# Shaping an antibody against a basic patch on Peroxisomal protein 2

Arginine and lysine pose a double problem for a binder: their tips are charged, but their long stems are largely nonpolar. This site on Peroxisomal protein 2 from Schizosaccharomyces pombe sets several of them around a small hydrophobic patch, so each facing position presents a choice between pairing charges and covering surface.

Target sequence: MTHNTMLQRFNGLLEPTHLYIVSVVAYSACNRPDKISGIAKEAMEHVGPSIYPKLREALVKSSPLVGFPRTINSLREMTTNIPPPFPDEFARAADADIDTGKRGKIYFEKTYGKVTQRVLRSMQSSSLDLANIALDYAYGKVLSFNEVVSPLETSLMIIAALVPQDVNPQLRGHLKGALNHGATKEQVMSARNIALEISKECGIQFKGDIETL

Starting antibody Fv: VH: EVQLVQSGAEVKKPGSSVKVSCKASGGTFSDYAISWVRQAPGQGLEWMGVIIPIFGTANYAQKFQGRVTITADESTSTAYMELSSLRSEDTAVYYCARDYWFGEDYFDYWGQGTLVTVSS VL: NFMLTQPHSVSESPGKTVTISCTRSSGSIADNYVQWYQQRPGSAPTTVIYEDNQRPSGVPDRFSGSIDSSSNSASLTISGLKTEDEADYYCQSYDSSNHEWVFGGGTKLTVL

Backbone model:
Amino acid sequence: MTHNTMLQRFNGLLEPTHLYIVSVVAYSACNRPDKISGIAKEAMEHVGPSIYPKLREALVKSSPLVGFPRTINSLREMTTNIPPPFPDEFARAADADIDTGKRGKIYFEKTYGKVTQRVLRSMQSSSLDLANIALDYAYGKVLSFNEVVSPLETSLMIIAALVPQDVNPQLRGHLKGALNHGATKEQVMSARNIALEISKECGIQFKGDIETL
Amino acid sequence: EVQLVQSGAEVKKPGSSVKVSCKASGGTFSDYAISWVRQAPGQGLEWMGVIIPIFGTANYAQKFQGRVTITADESTSTAYMELSSLRSEDTAVYYCARDYWFGEDYFDYWGQGTLVTVSS
Amino acid sequence: NFMLTQPHSVSESPGKTVTISCTRSSGSIADNYVQWYQQRPGSAPTTVIYEDNQRPSGVPDRFSGSIDSSSNSASLTISGLKTEDEADYYCQSYDSSNHEWVFGGGTKLTVL
């Protein structure tokens, strides 16, 4: 017997808003944009139209992790198959007046806590320029903007983006980092387990076990 | 279950080199870092360096810079530590240890140790 | 570079509580996580405390870790001492400036 809805399939693992954020991002990371519109429609029916801008922002925020091509296709599935209930806007328009680089650094430091410098050195040993891009762009402009998708919701989104990619070292940091952003252990493990189940459905092959808390 | 199994004891002459192996089983080798720690007889623990196999990068304690080389072979899940220009003060038990370098920060598993004796 | 200083030895009777200190010589003890390792004679070390105060699976809750910023030190506390707790204990922390792990000098615990 197959479940018809995400709520039925993952009953009680996450509150509905978090479940839908995790679900759309996991399918996007699996390159299954065809699944996105059905989930977004279910989300609007169960939560209401106010969830649409959250799902859109979660997908936008996932772009440094998922990549622009998959993110573009996932967002297109939403806009093509669901009339947007609200006009699209430049959510980050006010960022023009603030130091997003500083915001990103604070966010990065909260994510990693006492291991911040060790993580930074690891990125720098791969490329100095990549480490700067990660701090200035990924954290500064994208992940640390939390007016639509909260830091907790962002952390669950990151887990959903990373599980399908089979990148345990980065995933480990974000499982712990989600706690630092206010997620409970149960929320973190639920997000990880939902993303893993979606990955297996999508045929993702893993080198070994996916990290847990 | 996770295990780190090291190569056997060695007797070396001053001025030579030694290469100790550490084979990991259980878990995914490329997901961890492997550190090397030595302990001279009756003495404390001394960190020598680390390798992060997924990146192929090694970092060494300043004391050993220029004498130690740490490498890894992902296909065999084995890390290696080579110490050159051996002196009698290098007589020690050499341990490998698995490190949670990303998100958690401690040595969760240790190898059994390899005694290296440097004598003429 | 900083050093981590531990007492050379401590002793206490079975059933009692012992505390082993680990004092950082420069910079703040609170800036980097502290780990504690137990080493029995002839054996490899094992982790008893990580990330200041966390216990690995299988380590009894009578082992606890703490940080005291005012004395710039970490402590390992073992309550309800058992004879099997007799071992050498090492603290460890990361030197972010030099990118090195630093071990304390070690403490011999005698239970008698």
């Amino acid at each position: 017997m197959t479940h018809n809805t995400m709520l039925q399939r993952f009953n009680g693992l996450l509150e509905p808003t978090h479940l839908y954020i995790v679900s759309v991002v996991a399918y996007s990371a699996c390159n299954r944009p065809d699944k996105i519109s059905g989930i977004a429609k279910e989300a609007m029916e169960h939560v209401g139209p106010s969830i649409y801008p959250k799902l859109r922002e979660a997908l936008v925020k996932s772009s440094p992790l998922v990549g622009f091509p998959r993110t573009i296709n996932s967002l297109r599935e939403m806009t093509t198959n669901i009339p947007p209930p609200f006009p699209d806007e430049f959510a980050r328009a006010a960022d023009a007046d603030i130091d997003t680089g500083k915001r990103g650094k604070i966010y990065f430091e909260k994510t990693y806590g006492k291991v911040t410098q060790r993580v930074l050195r690891s990125m720098q040993s791969s490329s100095l320029d990549l480490a700067n891009i990660a701090l200035d762009y990924a954290y500064g402009k994208v992940l640390s903007f939390n007016e639509v998708v909260s830091p907790l919701e962002t952390s669950l989104m990151i887990i959903a983006a990373l599980v399908p990619q089979d990148v345990n070292p980065q995933l480990r940091g974000h499982l712990k980092g989600a706690l630092n952003h206010g997620a409970t252990k149960e929320q973190v493990m639920s997000a990880r387990n939902i993303a893993l189940e979606i990955s297996k459905e999508c045929g993702i092959q893993f080198k070994g076990d996916i990290e847990t808390l | 279950e996770v295990q780190l199994v090291q190569s056997g004891a060695e007797v070396k002459k001053p001025g030579s080199s030694v290469k100790v192996s550490c084979k990991a089983s259980g878990g995914t080798f490329s997901d961890y870092a492997i550190s090397w720690v030595r302990q001279a007889p009756g003495q404390g623990l001394e960190w020598m360096g680390v390798i992060i196999p997924i990146f192929g990068t090694a970092n060494y304690a300043q004391k050993f810079q220029g004498r130690v080389t740490i490498t890894a072979d992902e296909s065999t899940s084995t890390a290696y530590m080579e110490l050159s220009s051996l002196r009698s003060e290098d007589t020690a038990v050499y341990y490998c240890a698995r490190d949670y370098w990303f998100g958690e920060d401690y040595f969760d598993y240790w190898g059994q140790g390899t005694l290296v004796t440097v004598s003429s | 570079n900083f050093m981590l200083t531990q007492p050379h030895s401590v002793s206490e009777s079975p059933g009692k509580t012992v505390t082993i200190s680990c004092t950082r010589s420069s910079g703040s003890i609170a800036d980097n996580y502290v780990q504690w390792y137990q080493q029995r004679p002839g054996s490899a070390p094992t982790t008893v405390i990580y990330e200041d105060n966390q216990r690995p699976s299988g380590v009894p809750d009578r082992f606890s870790g703490s940080i005291d910023s005012s004395s710039n030190s970490a402590s390992l506390t073992i309550s309800g001492l058992k004879t099997e707790d007799e071992a050498d204990y090492y603290c460890q922390s990361y030197d972010s400036s030099n990118h090195e792990w630093v071990f304390g000098g070690g403490t011999k615990l005698t239970v008698l």

Numbering runs sequentially along each chain, and antibody residues are marked heavy or light. However plausible they look, all structures and binding effects here are computed, not measured.

## Light Y33->L

Light Y33 rests against target K114 and V115. With leucine there, predicted affinity is far lower, and the starting design remains the lead. The variant cannot be placed reliably on the target, so we can only infer that the broad ring supplies packing or loop support that leucine cannot.

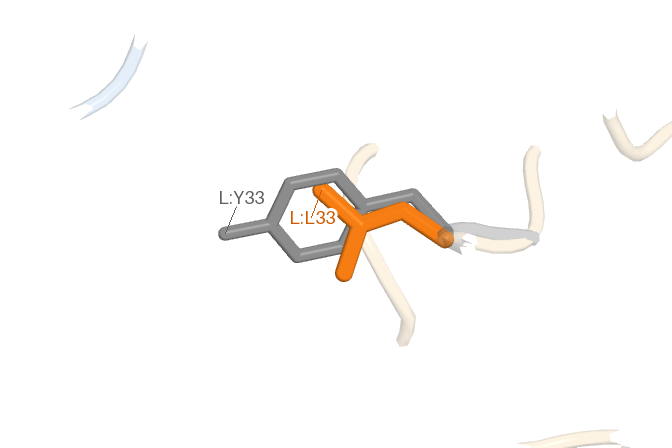
Light Y33->L, with the old binder laid onto the new pose: the old side chain is gray and the new one orange, while target residues, blue in close-ups, are too distant to appear. Throughout, dashed lines are the polar contacts of just the one model drawn; some don't hold up in repeat predictions, and the text doesn't count them.

## Heavy Y100->L

Heavy Y100, in CDR-H3, lies against target R172. The substitution is predicted to strengthen binding, and this variant becomes the current lead. Heavy L100 hydrogen-bonds to R172 through its backbone, and heavy Y32 now leans on the same arginine. A smaller side chain probably lets the loops settle around it.

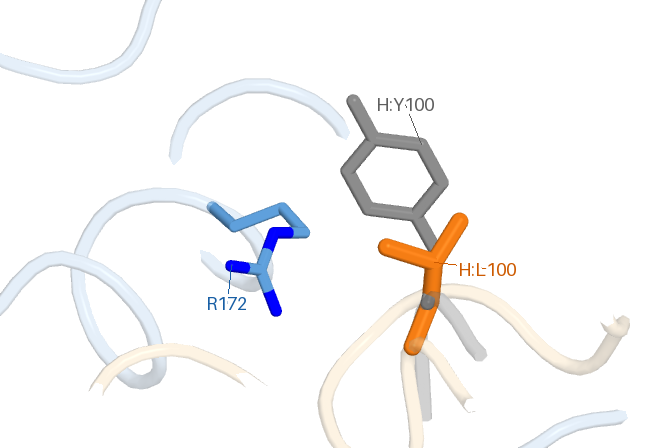
Heavy Y100->L beside target R172.

## Heavy D99->W

Heavy D99 forms a salt bridge with target R118. Tryptophan leaves computed binding about level and is not kept. The indole packs against R118 and heavy L100 touches more of the target, while heavy D31 and Y32 lose contacts. New packing seems to offset what is given up.

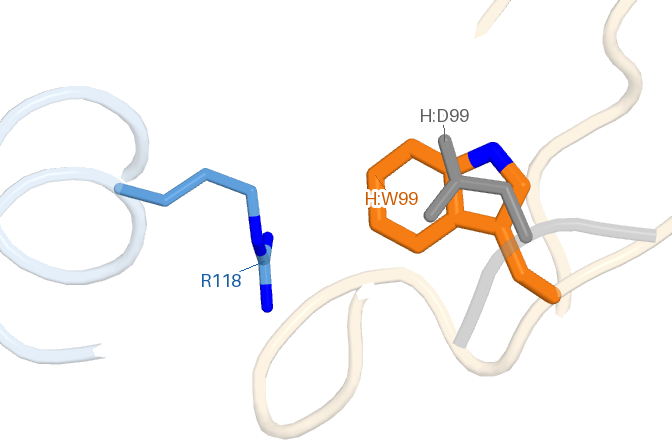
Heavy D99->W with target R118.

## Heavy T28->R, G103->S and E104->Y

Heavy T28 touches target K207, heavy G103 only grazes the site, and heavy E104 lies along target R172 and K176. The calculation has no real preference for this variant, so the current lead stands.

Heavy R28 pairs with target D166, heavy S103 hydrogen-bonds to target G173 and K176, and heavy Y104 retains the glutamate's packing. However, the bridge from heavy D99 to target R118 and the heavy L100 backbone bond disappear, which may cancel the gains.

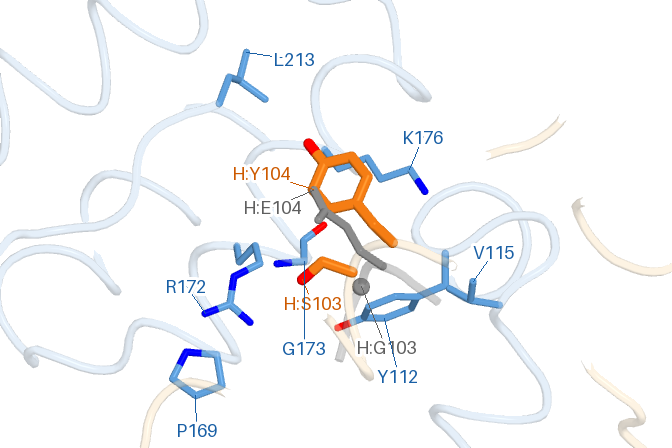
Heavy G103->S and E104->Y among target residues including R172, G173 and K176.

## Heavy T28->R and F55->L

Heavy T28 sits on target K207, and heavy F55 skims target S122, S126 and Q170. Predicted affinity is essentially unchanged, and neither substitution is retained. Heavy R28 again reaches target D166, but heavy L100 again loses its backbone bond amid other small shifts. An added salt bridge need not bring a net gain.

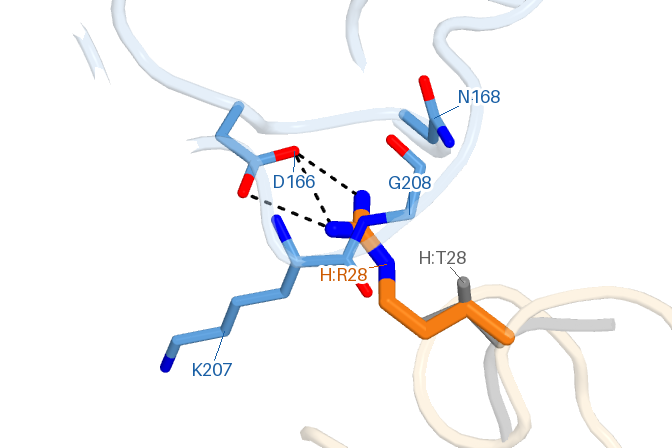
Heavy T28->R near target D166, N168, K207 and G208.

## Heavy N59->Y

Heavy N59, in CDR-H2, has no lasting contact with the target. With tyrosine, computed binding goes up slightly, making this the current lead. The ring meets target R121 and S125 and hydrogen-bonds to the serine, so its longer reach probably extends the edge of the interface.

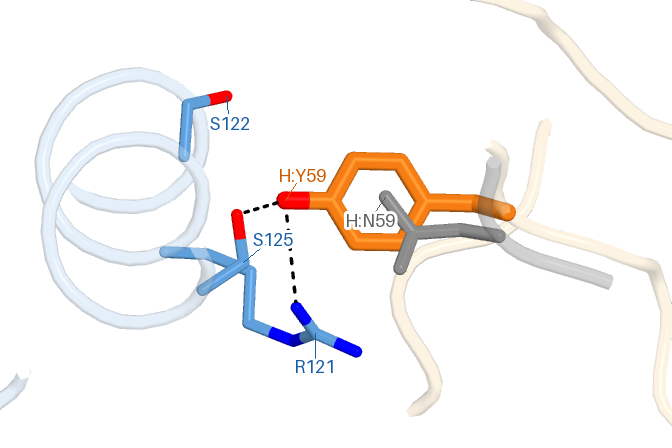
Heavy N59->Y facing target R121, S122 and S125.

## Heavy T28->R, Y59->N, D99->E, L100->P and E104->Y

In the current lead, heavy T28 touches target K207, heavy Y59 meets target R121 and S125, and heavy D99 pairs with target R118. Heavy L100 and E104 both contact target R172, with the glutamate also bridging to target K176 and bonding to R118 through its backbone. The combination outperforms the current lead in silico and replaces it.

Heavy R28 adds the bridge to target D166, heavy E99 keeps the one to R118, and heavy N59 gives up the tyrosine's contacts. Heavy P100 and Y104 cover R172, and Y104 also covers K176, while the backbone at heavy W101 and G103 gains hydrogen bonds to those two residues. A better-seated CDR-H3 is a plausible cause, though no single substitution can take the credit.

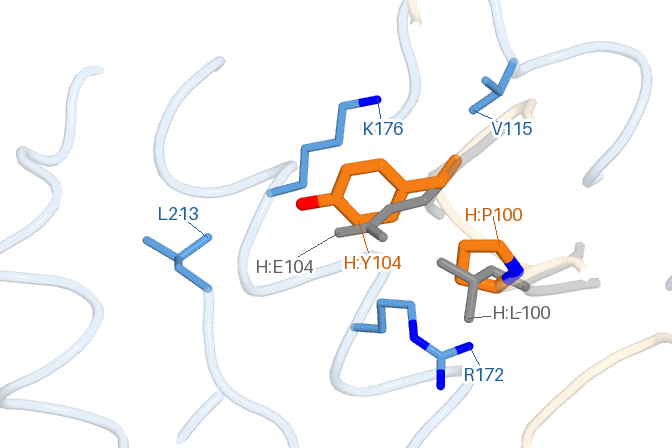
Heavy E104->Y and L100->P with target V115, R172, K176 and L213.

## Heavy S30->I, P100->G, F102->L and Y104->D; light N32->A

Heavy P100 packs against target R172, heavy Y104 against R172 and K176, and heavy F102 against target V119, P169 and Q170. Heavy S30 and light N32 are peripheral. This set is strongly disfavored by the calculation and is dropped.

Heavy D104 forms salt bridges with both R172 and K176, and heavy L102 keeps the phenylalanine's partners, but heavy G100 loses contact. The new charge pairs apparently cannot make up for removing two rings and loosening the loop, although the individual costs are not separable.

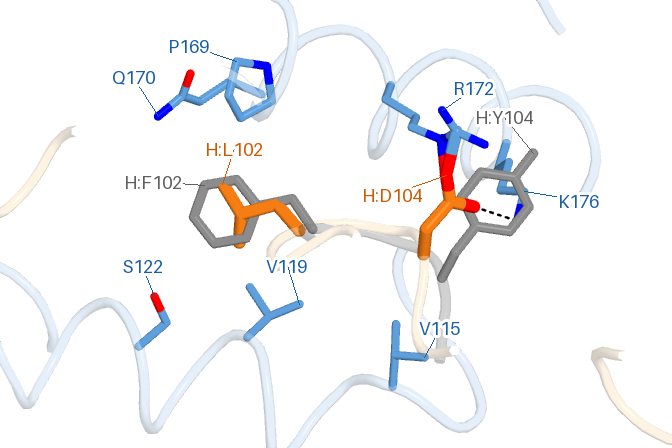
Heavy F102->L and Y104->D with target residues including V119, P169, R172 and K176.

## Heavy T57->A, E99->D, P100->L, W101->Y and F102->W

Heavy T57 brushes target S125, heavy E99 pairs with target R118, and heavy P100 and W101 engage target R172. Heavy W101 and F102 share target P169, with F102 also on V119 and Q170. Predicted affinity is slightly higher, and all five substitutions carry forward.

Heavy D99 holds the salt bridge, heavy L100 regains its backbone bond, and heavy Y101 stays on P169. Heavy W102 additionally reaches target Y112, S122 and M123, hydrogen-bonding to Y112. The indole, large and equipped with an NH donor, seems suited to this partly polar hollow, but its contribution is not isolated.

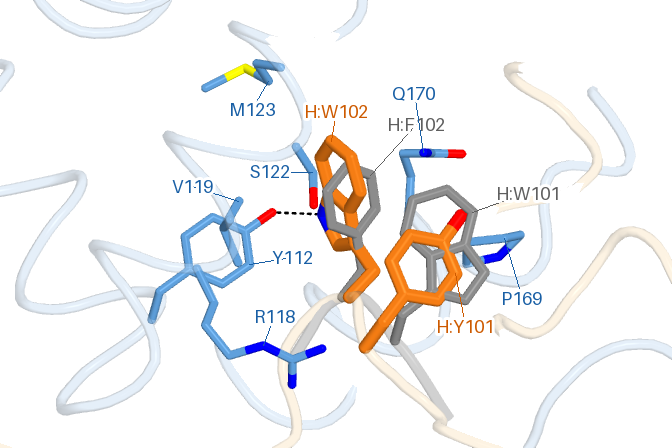
Heavy F102->W and W101->Y with target residues including Y112, V119, M123 and P169.

## Heavy G27->Y and F55->G; light D31->S

Heavy G27 has no steady partner, heavy F55 skims target S122 and S126, and light D31 grazes target K114. Computed binding hardly moves, leaving the current lead in place. None of the new residues engages the target appreciably, which suggests that these fringe positions are tolerant.

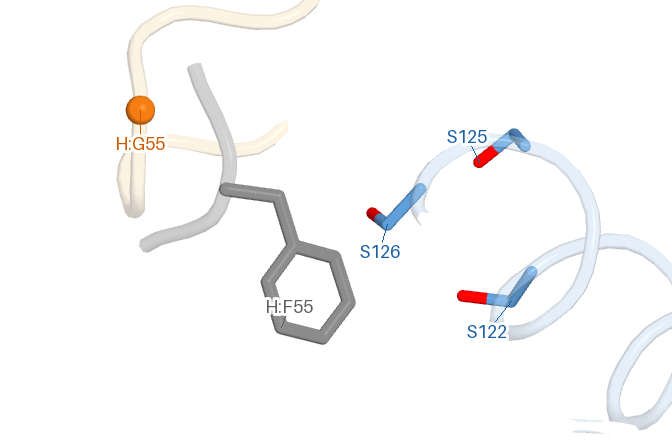
Heavy F55->G near target S122, S125 and S126.

## Heavy F55->S and A57->T

Heavy F55 and A57 only brush the target's S122, S125 and S126. The variant performs about the same in silico and is set aside. Heavy S55 falls out of contact and heavy T57 remains marginal, so little appears to be at stake for these residues.

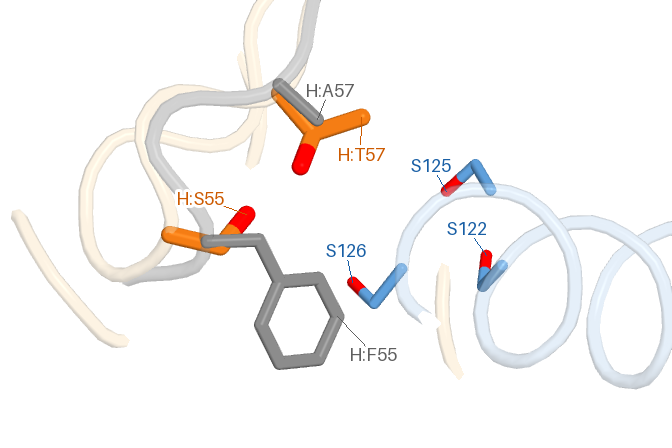
Heavy A57->T and F55->S opposite target S122, S125 and S126.

## Heavy G27->Y, F55->G and L100->I

Heavy G27 and F55 make little or no contact, whereas heavy L100 both packs against and hydrogen-bonds to target R172. The substitutions are predicted neither to strengthen nor to weaken binding noticeably, and the current lead stays. Heavy I100 still covers R172, with its backbone now bonding to target R118. Either aliphatic shape seems acceptable.

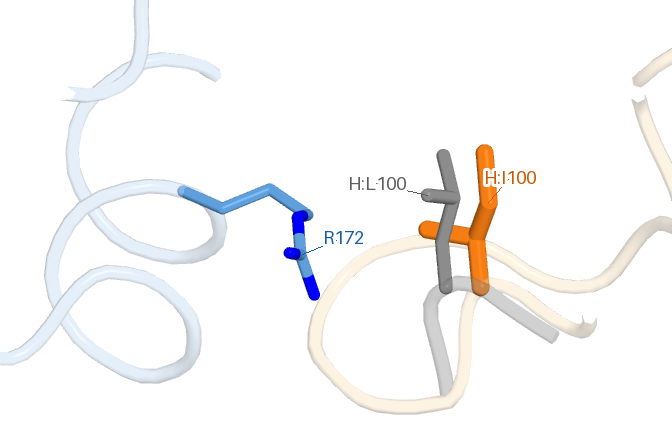
Heavy L100->I beside target R172.

## Heavy L100->M, Y101->S and W102->M; light D31->N and Y94->N

Heavy L100 contacts target R172, heavy Y101 covers target P169, and heavy W102 fills the hollow beside target Y112. Light Y94 lies on target R118, and light D31 is barely involved. Computed binding goes down, and the variant is discarded.

Heavy M100 and S101 make backbone bonds to R172 but lose their predecessors' packing. Heavy M102 covers less of the hollow and lacks the Y112 bond, while light N94 scarcely reaches R118. The combined loss of aromatic surface is the likely cause.

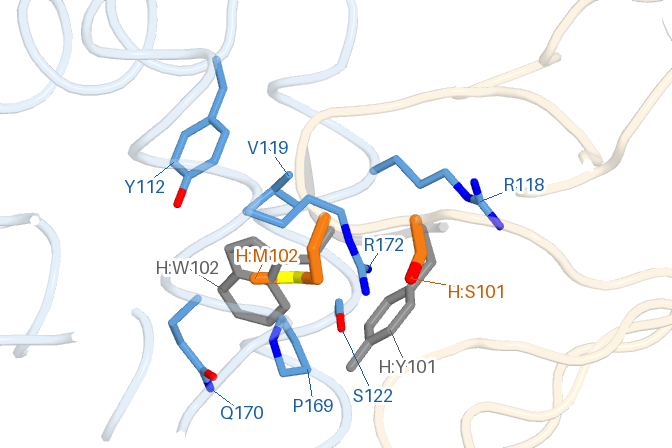
Heavy W102->M and Y101->S with target residues including Y112, V119, P169 and R172.

## Heavy G27->Y, I52->Y, F55->G, L100->I and D105->Q

Heavy D105 forms a salt bridge with target R118, and heavy L100 engages target R172. Heavy I52 and F55 graze target S122, while heavy G27 has no partner. The calculation slightly favors this variant, which becomes the current lead.

Heavy Y52 hydrogen-bonds to R118, and heavy Q105 lies along target V115 and R118. The other three substitutions were neutral together, which points to this pair, without distinguishing between them. With heavy D99 still countering its charge, R118 may do as well with neutral partners as with a second acid.

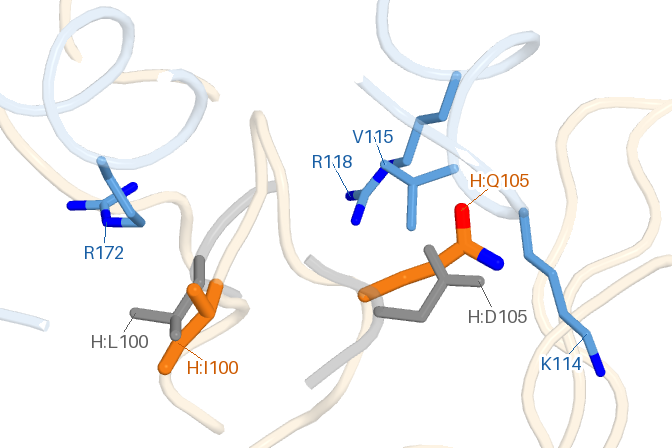
Heavy D105->Q and L100->I with target K114, V115, R118 and R172.

## What the target asks of a binder

That last variant is the best overall, with a confidently modelled interface and predicted affinity far higher than at the start.

Final antibody Fv: VH: EVQLVQSGAEVKKPGSSVKVSCKASGYRFSDYAISWVRQAPGQGLEWMGVIYPIGGAANYAQKFQGRVTITADESTSTAYMELSSLRSEDTAVYYCARDIYWGYQYFDYWGQGTLVTVSS VL: NFMLTQPHSVSESPGKTVTISCTRSSGSIADNYVQWYQQRPGSAPTTVIYEDNQRPSGVPDRFSGSIDSSSNSASLTISGLKTEDEADYYCQSYDSSNHEWVFGGGTKLTVL

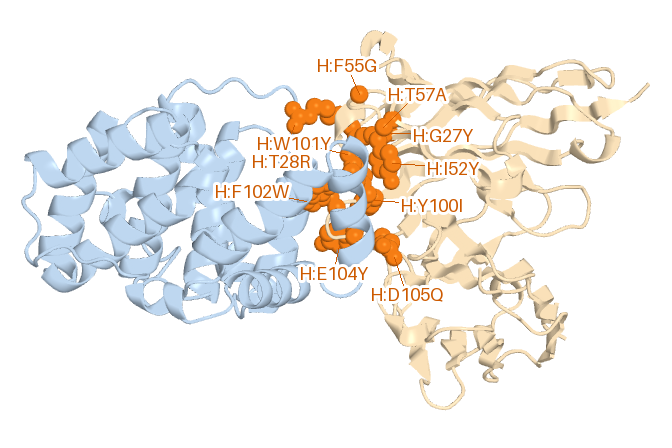
The final complex, with the target pale blue, the binder pale orange and side chains that differ from the start as orange spheres.

The predictions favor an interface centered on CDR-H3: a large aromatic at heavy 102 against target Y112, V119 and P169, rings at heavy 101 and 104, and a compact nonpolar residue at heavy 100 against target R172. Light Y33 belongs over target K114 and V115, and light Y94 probably helps cover target R118.

Around that core, the favored designs pair heavy D99 with target R118, light E51 with target K176, light D52 with target K114, and heavy R28 with target D166, though no one bridge is shown to be essential. Neutral polar side chains at heavy 52 and 105 suit R118, while heavy 27, 55 and 57 appear permissive.

The calculations argue against leucine at light 33 and against stripping several interface rings at once, especially alongside glycine at heavy 100. Basic as this site is, they favor covering its arginines and lysines over trading that packing for more acid.